# Side-chain replacements in a nanobody directed at an N-acetylmuramoyl-L-alanine amidase

The target was an N-acetylmuramoyl-L-alanine amidase from Guelinviridae.

Target sequence: MKIIQSNIHFNGNKAGGNNPKEIIVHHSEHSTANVYDIDRWHKDKGWCGIGYHYFIDKQGNIYTGRPEDWTGAHCIDHNTKSIGICLQGRLQTEKVTDPQYKALLWLIQDIKNRRGNMPVYGHKELNSTDCPGNLDLDKLRRDLNNEVVDTNDDEYRENATVVNVSSYLNVRSKPSDEIIGKLFPNERLQVNWVDSDYLGWYYVTYRVNGTNKLKNGYVSAKYIKKD

Starting nanobody, numbered sequentially along the chain: QVQLQESGGGLVQAGGSLRLSCAASERTSSIDDIGWFRQAPGREREFLAQIFWKSGSTYYAESVKDRTTISRDNAKNTVYLEMNNLNADDTGIYFCAANAGPFSISPKGWDYWGQGTQVTVSS

Co-folded model of the target and the binder:
């Protein structure tokens, strides 16, 4: 996963003024507007340019907006203490795409790794707005923390098996990073997608052994046999 | 406080056109974007078009962009909506609204509303 430099020219001098303590998630409200369309619209309002710090398109490409140390223009009373991330789409009438959601998880973790842990909000949790539509903010926060959740979720579908391990397979927070769990031989799990930026790793959902809780993480694809 | 007054509604023949006006009578130090919504009976307000006050650029809902024009007269502090090729589905109350905040096509993103003007399209 990488961040694409948009090379947006910002009108005037807006350098500085932001001390990020939180991350705020938005949607663009427009199904097809790209980062340059948003920049144009924000300039049309008389702003120096796009008010978000990042924009994620439906293919999961991450574009820069304002530098992180600059005051944003995305959330009233929060613009000097937050990083704003905008998802392409109108999430009242369409769902966040799988590549887009994966990119969102990665970007938030990248920010936390550089700046320390911080809370993640949707725009509507802080201001009077519908933004970011029907995005499941509680699920987003659980996925970021790899929290254990109950297994009555109708969306859990086992589609793969742990193979070729004698004792256990480590589950990791990122490819080749911190161990957050274990899977045992012949255990069933859900492979969600193949992440091309992490070649040889699957992002999985699995049942924590001996519980009804689900957890997310990365496992080496070498030890997974898909159905 | 911004006050908005729509005019130009009424009965229109199918295939005809409408031209609505929105006069902003108390605009002061803050320049808001002005937009148009409509509400068909029993339905929620639907975004139609907006003009960005600073730049004069326009944005249209996809469903109406081919037959709709929004414009302004700065001297009169008035915004106009023209819509051509009307049909029965265009019947409703047309509202102008003002937005000082981020760009939004949601009614909840708009702070000030006119009283509305009825447009009825006959067949």
């Amino acid at each position: 996963m990488k961040i694409i430099q948009s090379n947006i020219h910002f009108n005037g001098n807006k350098a500085g003024g932001n001390n990020p303590k939180e991350i705020i998630v938005h949607h663009s409200e427009h199904s097809t507007a790209n980062v340059y369309d948003i920049d144009r619209w924000h300039k049309d309002k008389g702003w120096c340019g796009i008010g978000y710090h990042y924009f994620i398109d439906k293919q999961g490409n991450i574009y820069t907006g304002r530098p992180e140390d600059w005051t944003g223009a995305h959330c009233i009373d929060h613009n000097t203490k937050s990083i704003g991330i905008c998802l392409q789409g109108r999430l009242q009438t369409e769902k966040v795409t799988d590549p887009q959601y994966k990119a969102l998880l990665w970007l938030i973790q990248d920010i936390k790794n550089r700046r320390g842990n911080m809370p993640v909000y949707g725009h509507k949790e802080l201001n009077s707005t519908d933004c970011p539509g029907n995005l499941d903010l509680d699920k987003l926060r659980r996925d970021l923390n790899n929290e254990v959740v109950d297994t009555n979720d109708d969306e859990y579908r086992e589609n793969a098996t742990v193979v070729n391990v004698s004792s256990y397979l480590n589950v990791r927070s990122k490819p080749s990073d911190e161990i957050i769990g274990k899977l045992f031989p012949n255990e069933r799990l859900q492979v969600n997608w193949v992440d091309s930026d992490y070649l040889g790793w699957y992002y999985v959902t699995y049942r924590v052994n001996g519980t009804n809780k689900l957890k997310n993480g990365y496992v080496s694809a070498k030890y997974i046999k898909k159905d | 406080q911004v006050q908005l007054q729509e005019s130009g509604g009424g009965l229109v023949q199918a295939g005809g056109s409408l031209r609505l006006s929105c006069a902003a009578s108390e605009r002061t130090s803050s320049i808001d974007d002005i937009g148009w919504f409509r509400q068909a009976p029993g339905r929620e307000r639907e975004f139609l078009a907006q003009i960005f006050w600073k730049s004069g650029s326009t944005y249209y809902a996809e469903s109406v962009k081919d037959r709709t024009t929004i414009s302004r007269d700065n001297a009169k502090n008035t915004v106009y909506l023209e819509m051509n090729n009307l049909n029965a589905d265009d019947t409703g109350i047309y509202f102008c609204a003002a937005n000082a905040g981020p760009f939004s096509i949601s009614p909840k993103g708009w702070d000030y509303w006119g009283q509305g003007t009825q447009v009825t399209v006959s067949s």

All structures and outcomes described here were computed, and none was confirmed by experiment.

(1) In CDR2 of the starting nanobody, the first template, Lys54 to Tyr and Tyr59 to Gly were together predicted to weaken binding. Lys54 had rested against the target's Lys45 and Gly46, while Tyr59 had hydrogen-bonded to target His30 and lain against Trp41. Glycine offers neither a ring nor a hydroxyl group, which may account for the loss, but the variant could not be placed reliably and the two effects could not be separated. The template was retained.

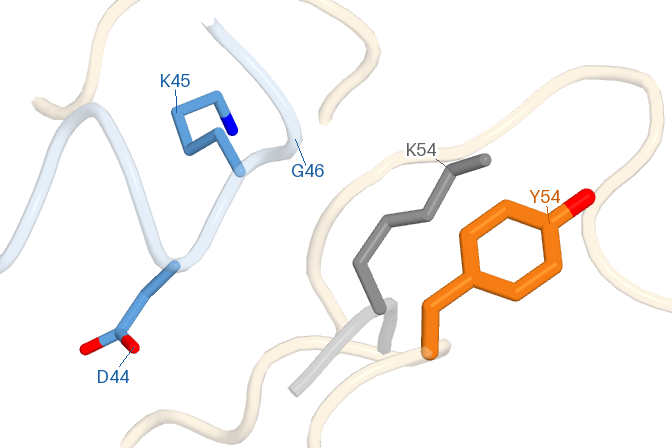
Lys54 to Tyr is overlaid on the template's pose near target Asp44, Lys45 and Gly46, with the old side chain in gray, the new one in orange and target residues in blue. Each close-up shows one of several predicted models, with close polar atoms joined by dashes; a bond that most other predictions lack is treated as absent in the text.

(2) Phe52 to Ile in CDR2, combined with Pro102 to Leu in CDR3, ranked worse than the template. The phenylalanine had covered Trp41, Asp44 and Lys45 on a target helix, and the proline had met Trp47 in the adjoining target loop. The model gave no dependable arrangement for the new residues. Leucine is larger than proline and leaves the backbone freer, so a disturbed CDR3 is one possible cause.

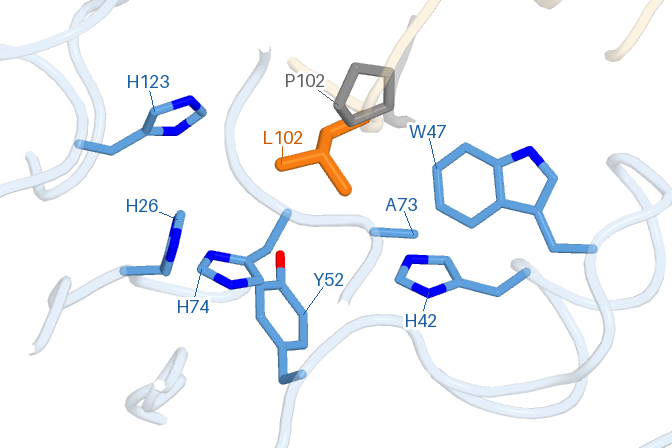
Pro102 to Leu is shown among target residues including Trp47, Tyr52 and His74.

(3) Predicted binding was reduced by the CDR2 pair Phe52 to Trp and Ser57 to His. Both original residues had engaged the target's Asp44, the phenylalanine by packing and the serine through a hydrogen bond. Enlarging both may have crowded the face of the helix, although the variant's position was too uncertain to show this.

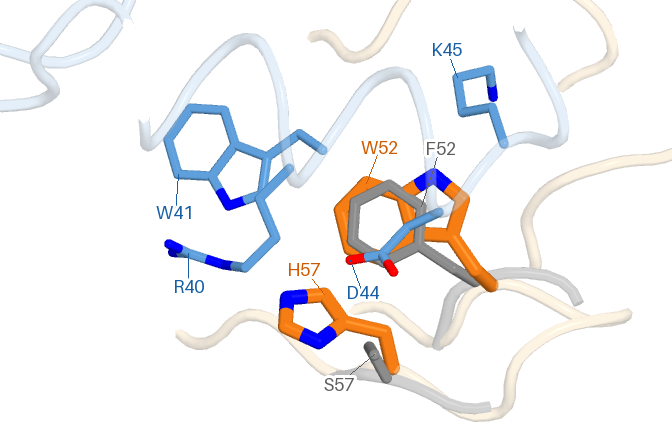
Phe52 to Trp and Ser57 to His are superimposed on the template's pose beside target Arg40, Trp41, Asp44 and Lys45.

(4) With Lys54 to Arg in CDR2 and Asn99 to Met in CDR3, the modelled interface improved greatly. Arg54 preserved the positive charge and the contact with target Lys45, though not that with Gly46, and residue 99 only grazed Lys45 before and after. The gains appeared elsewhere in CDR3: Pro102 reached target His74, Ile105 settled against target Glu29, and Ser106 formed a backbone hydrogen bond to the same glutamate. This suggests a better seated loop, for which neither replacement could be credited alone. Both were carried into the new template.

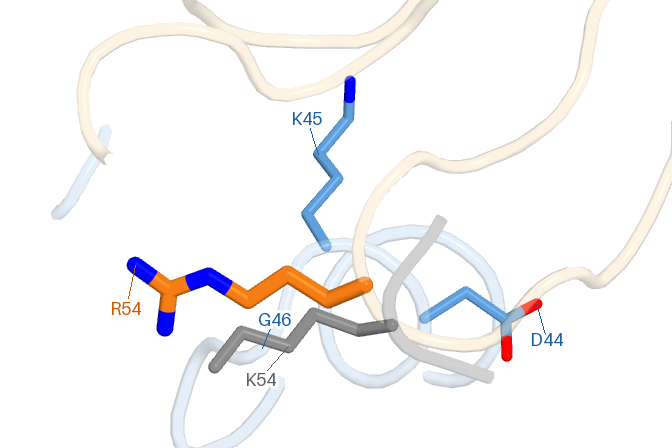
Lys54 to Arg is shown with target Asp44, Lys45 and Gly46.

(5) Phe52 to Ile, paired with Asp111 to Asn in CDR3, was predicted to strengthen binding. Isoleucine occupied the same patch of target Trp41, Asp44 and Lys45, so a branched hydrophobic side chain could stand in for the ring. Residue 111 had no persistent target contact in either form. The binder's Gln50, Phe103 and Ser106 gained packing against target Trp41, Glu29 and Asp130, respectively, while hydrogen bonds from Ser55 to target Asp44 and from Tyr59 to target His30 disappeared. Both replacements entered the template, and the result cast suspicion on Leu102 in trial 2.

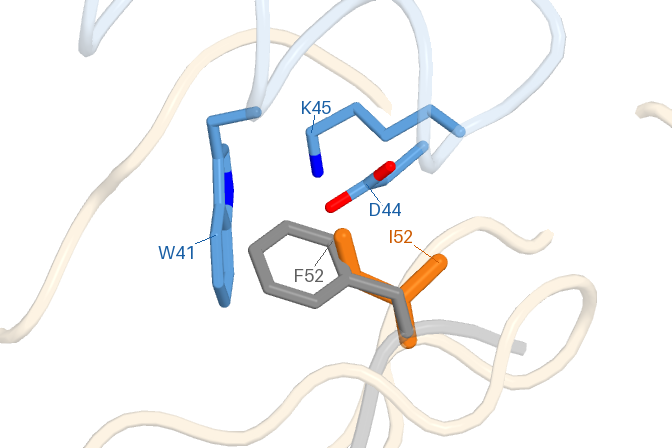
Phe52 to Ile is shown facing target Trp41, Asp44 and Lys45.

(6) Arg54 to Trp, together with Ser104 to Ala in CDR3, made the nanobody much less likely to bind, by the model. In this template Arg54 had only skimmed the target's Asp44, Lys45 and Gly46, whereas Ser104 had hydrogen-bonded to target Glu29. No trustworthy complex emerged. Alanine lacks the hydroxyl that suits a carboxylate partner, and tryptophan exchanges a flexible, charged side chain for a bulky ring system, so either could have been responsible.

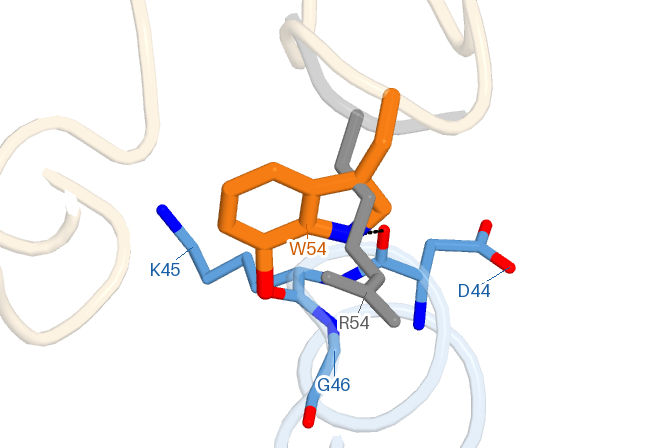
Arg54 to Trp appears next to target Asp44, Lys45 and Gly46.

(7) The variant carrying Ile52 to Leu and Arg54 to Gly ranked far worse. Ile52 had sat on the target helix at Trp41, Asp44 and Lys45, with Arg54 at the edge of that patch, but the new contacts could not be established. Leucine branches differently and may have fitted less well, or glycine may have loosened CDR2. The light contacts of Arg54 did not by themselves explain so large a loss.

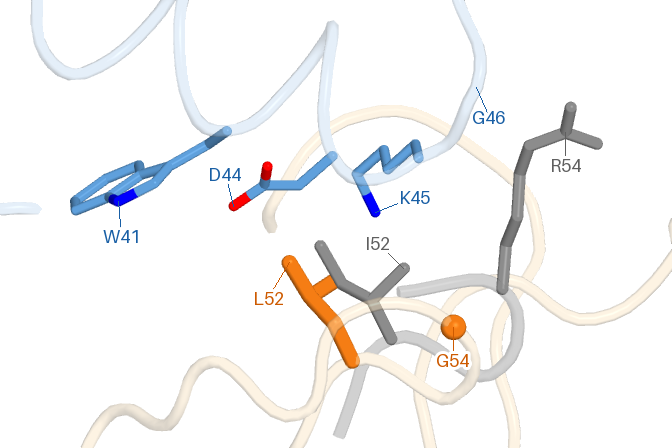
Ile52 to Leu and Arg54 to Gly are drawn with target Trp41, Asp44, Lys45 and Gly46.

(8) After Thr58 to Met in CDR2 and Gly109 to Asp in CDR3, predicted binding was essentially unchanged. Residue 58 stayed at the fringe of target Trp41. Gly109 had scarcely reached the target's Ser128 and Thr129, whereas Asp109 lay against Thr129 and hydrogen-bonded to it, and the binder's Lys108 gained a salt bridge with target Asp130. However, the new carboxylate also came close to target Glu29, and repulsion may have cancelled these gains. Neither replacement was adopted.

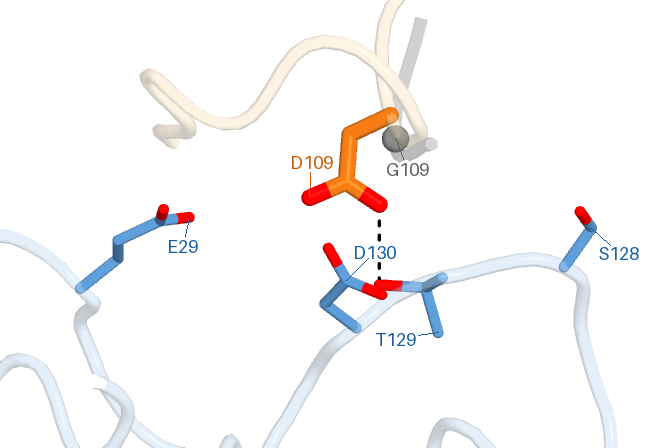
Gly109 to Asp is shown with target Glu29, Ser128, Thr129 and Asp130.

(9) The modelled interface deteriorated sharply with Ile52 to Leu and Pro102 to Phe. Pro102 had nestled among the target's Trp47, Tyr52 and His74, an aromatic setting well suited to its compact ring. Phenylalanine may have been too large there, though the model could not settle on a placement. Leu52, which altered the contact with the target helix, had also been present in trial 7 and remained an alternative explanation.

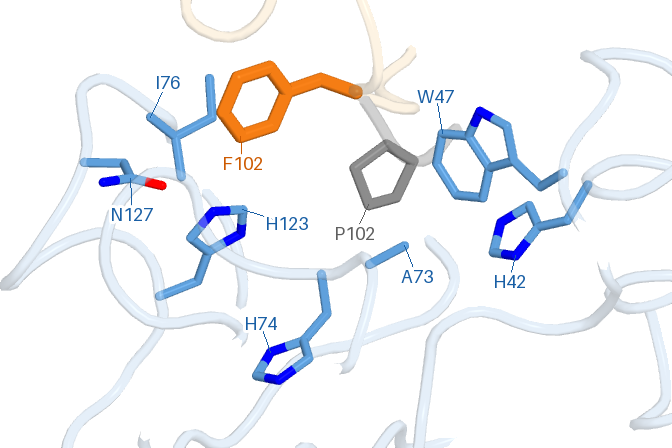
Pro102 to Phe is overlaid on the template's pose among target residues including His42, Trp47, Ala73 and His74.

(10) Thr58 to Leu, with Lys108 to Leu in CDR3, was predicted to weaken binding. Position 58 again remained marginal to target Trp41. Lys108 had extended along the target's Ser128, Thr129 and Asp130, and leucine kept the contacts with Thr129 and Asp130 but lost Ser128. A long, positively charged side chain plausibly suits this polar, acidic loop better, although Leu58 may also have contributed.

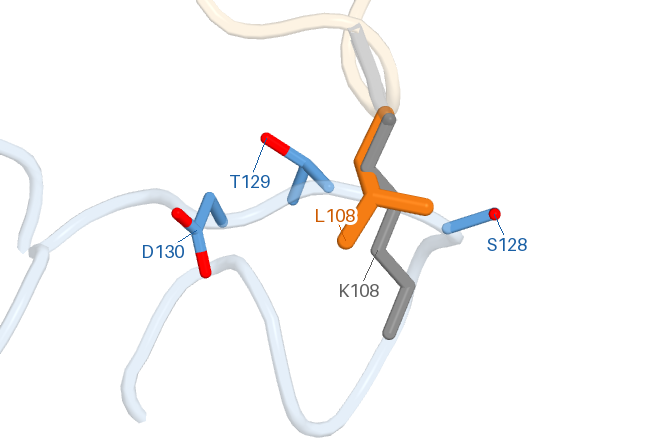
Lys108 to Leu is shown alongside target Ser128, Thr129 and Asp130.

(11) Combining Asp33 to Trp in CDR1 with Lys108 to Leu greatly reduced predicted binding. Asp33 had formed a salt bridge with target Lys45, which tryptophan cannot make, and Lys108 had lined the target loop from Ser128 to Asp130. The variant's own contacts were unresolved. Since Leu108 had accompanied a milder loss in trial 10, the removal of the salt bridge or the bulk of Trp33 probably added to the damage.

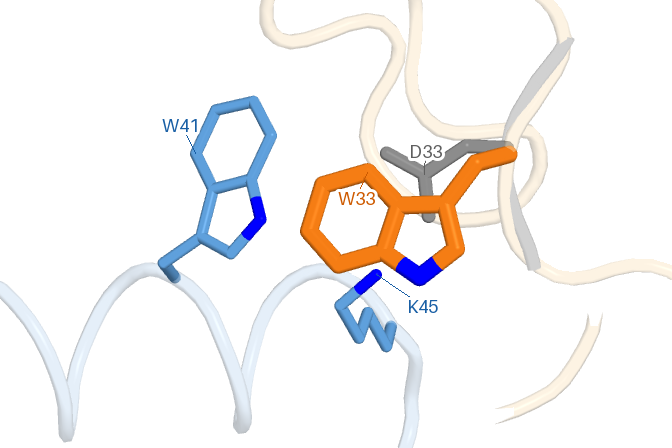
Asp33 to Trp is superimposed on the template's pose near target Trp41 and Lys45.

(12) Pro102 to Phe and Lys108 to Arg gave a design that ranked far below the template. No reliable geometry was obtained to compare with the proline's fit against target Trp47, Tyr52 and His74, or the lysine's along Ser128 to Asp130. Arginine conserves the charge, so Phe102, shared with trial 9, was the likelier cause.

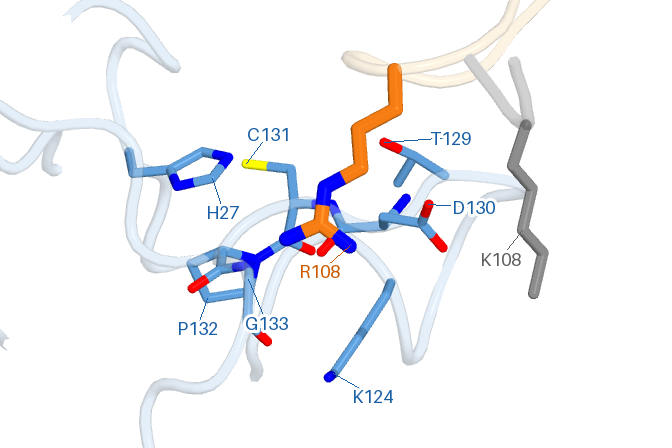
Lys108 to Arg is laid onto the template's pose near target residues including Lys124, Thr129 and Asp130.

(13) Ile52 to Phe and Trp53 to Val, neighbours in CDR2, made the nanobody more likely to bind, by the model. The restored phenylalanine covered target Trp41, Asp44 and Lys45 as isoleucine had, and residue 53 made no lasting target contact before or after. The binder's Asp32 now met target Trp47, Arg54 closed onto target Lys45, and Ser55 recovered its hydrogen bond to target Asp44. In exchange, Gln50, Ser57 and Phe103 lost packing against target Trp41, Asp44 and Glu29, respectively. The smaller Val53 may have let the surrounding loops settle differently, but its effect was not isolated. Both replacements were kept in the template.

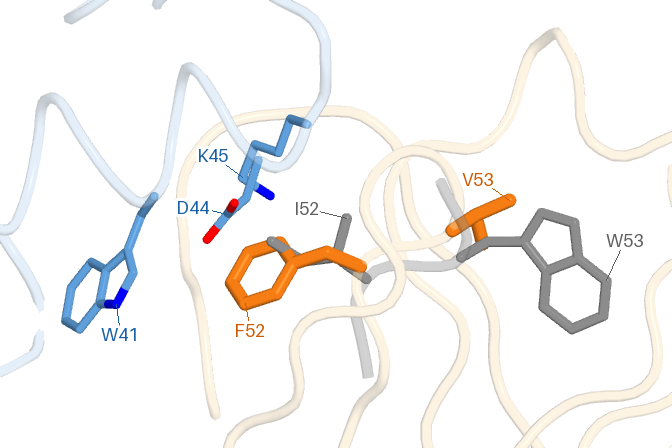
Ile52 to Phe and Trp53 to Val are shown with target Trp41, Asp44 and Lys45.

(14) Asp33 to Glu with Pro102 to Phe was predicted to weaken binding severely. Glutamate retains the charge that had paired Asp33 with target Lys45, although its extra length could misalign the salt bridge. Phe102 again removed the proline from its place among target Trp47, Tyr52 and His74. The complex was too uncertain to interpret, but every variant containing Phe102 had fared very poorly, which pointed to that residue.

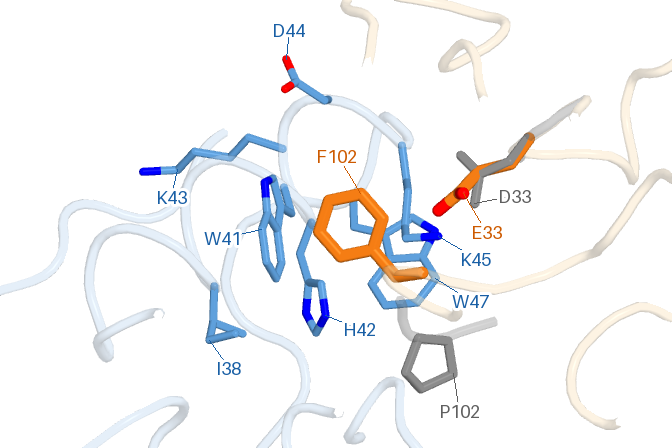
Pro102 to Phe and Asp33 to Glu are overlaid on the template's pose with target residues including Trp41, His42, Lys45 and Trp47.

The best design was that of trial 13, which ranked far better than the starting nanobody and had a confidently modelled interface. It carried Trp53 to Val, Lys54 to Arg, Asn99 to Met and Asp111 to Asn, with position 52 returned to phenylalanine.

Final sequence: QVQLQESGGGLVQAGGSLRLSCAASERTSSIDDIGWFRQAPGREREFLAQIFVRSGSTYYAESVKDRTTISRDNAKNTVYLEMNNLNADDTGIYFCAAMAGPFSISPKGWNYWGQGTQVTVSS

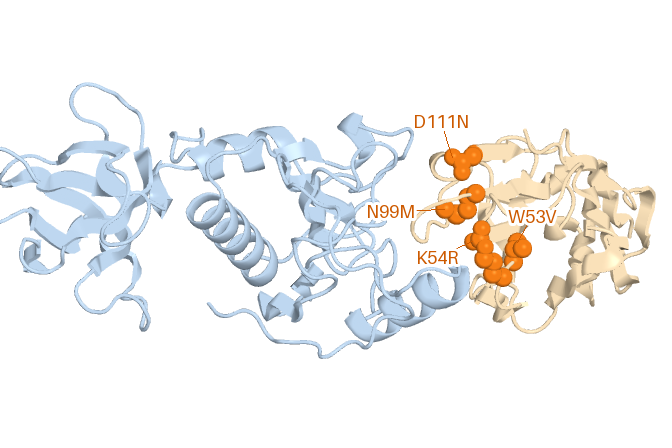
The final complex is shown with the target in pale blue, the binder in pale orange and the side chains that differ from the start as orange spheres.

The predictions favored a binder that held the target helix with CDR1 and CDR2 and the neighbouring loops with CDR3. At the helix, this meant aspartate at 33 opposite target Lys45, phenylalanine or isoleucine at 52 over target Trp41, and small hydrogen-bonding residues at 55 and 57 beside target Asp44. Arg54 hydrogen-bonded to the backbone of target Lys45, Phe103 leaned on target Trp41, and Tyr59 engaged target His30. At the loops, the preferred designs kept a compact proline at 102 in the aromatic recess, a Ser104, Ile105 and Ser106 segment hydrogen-bonding to target Glu29, and lysine at 108 beside target Asp130. Val53, Met99 and Asn111 accompanied improvements despite little or no direct contact.

The predictions disfavored larger residues at 102, tryptophan at 33, leucine or tryptophan at 52, aromatic residues or glycine at 54, leucine at 108, and loss of the hydroxyl-bearing side chains at 59 and 104. An acidic residue near target Glu29 brought no net benefit. Because every replacement was tested with a partner, these preferences remain inferences, of which keeping Pro102 had the most consistent support.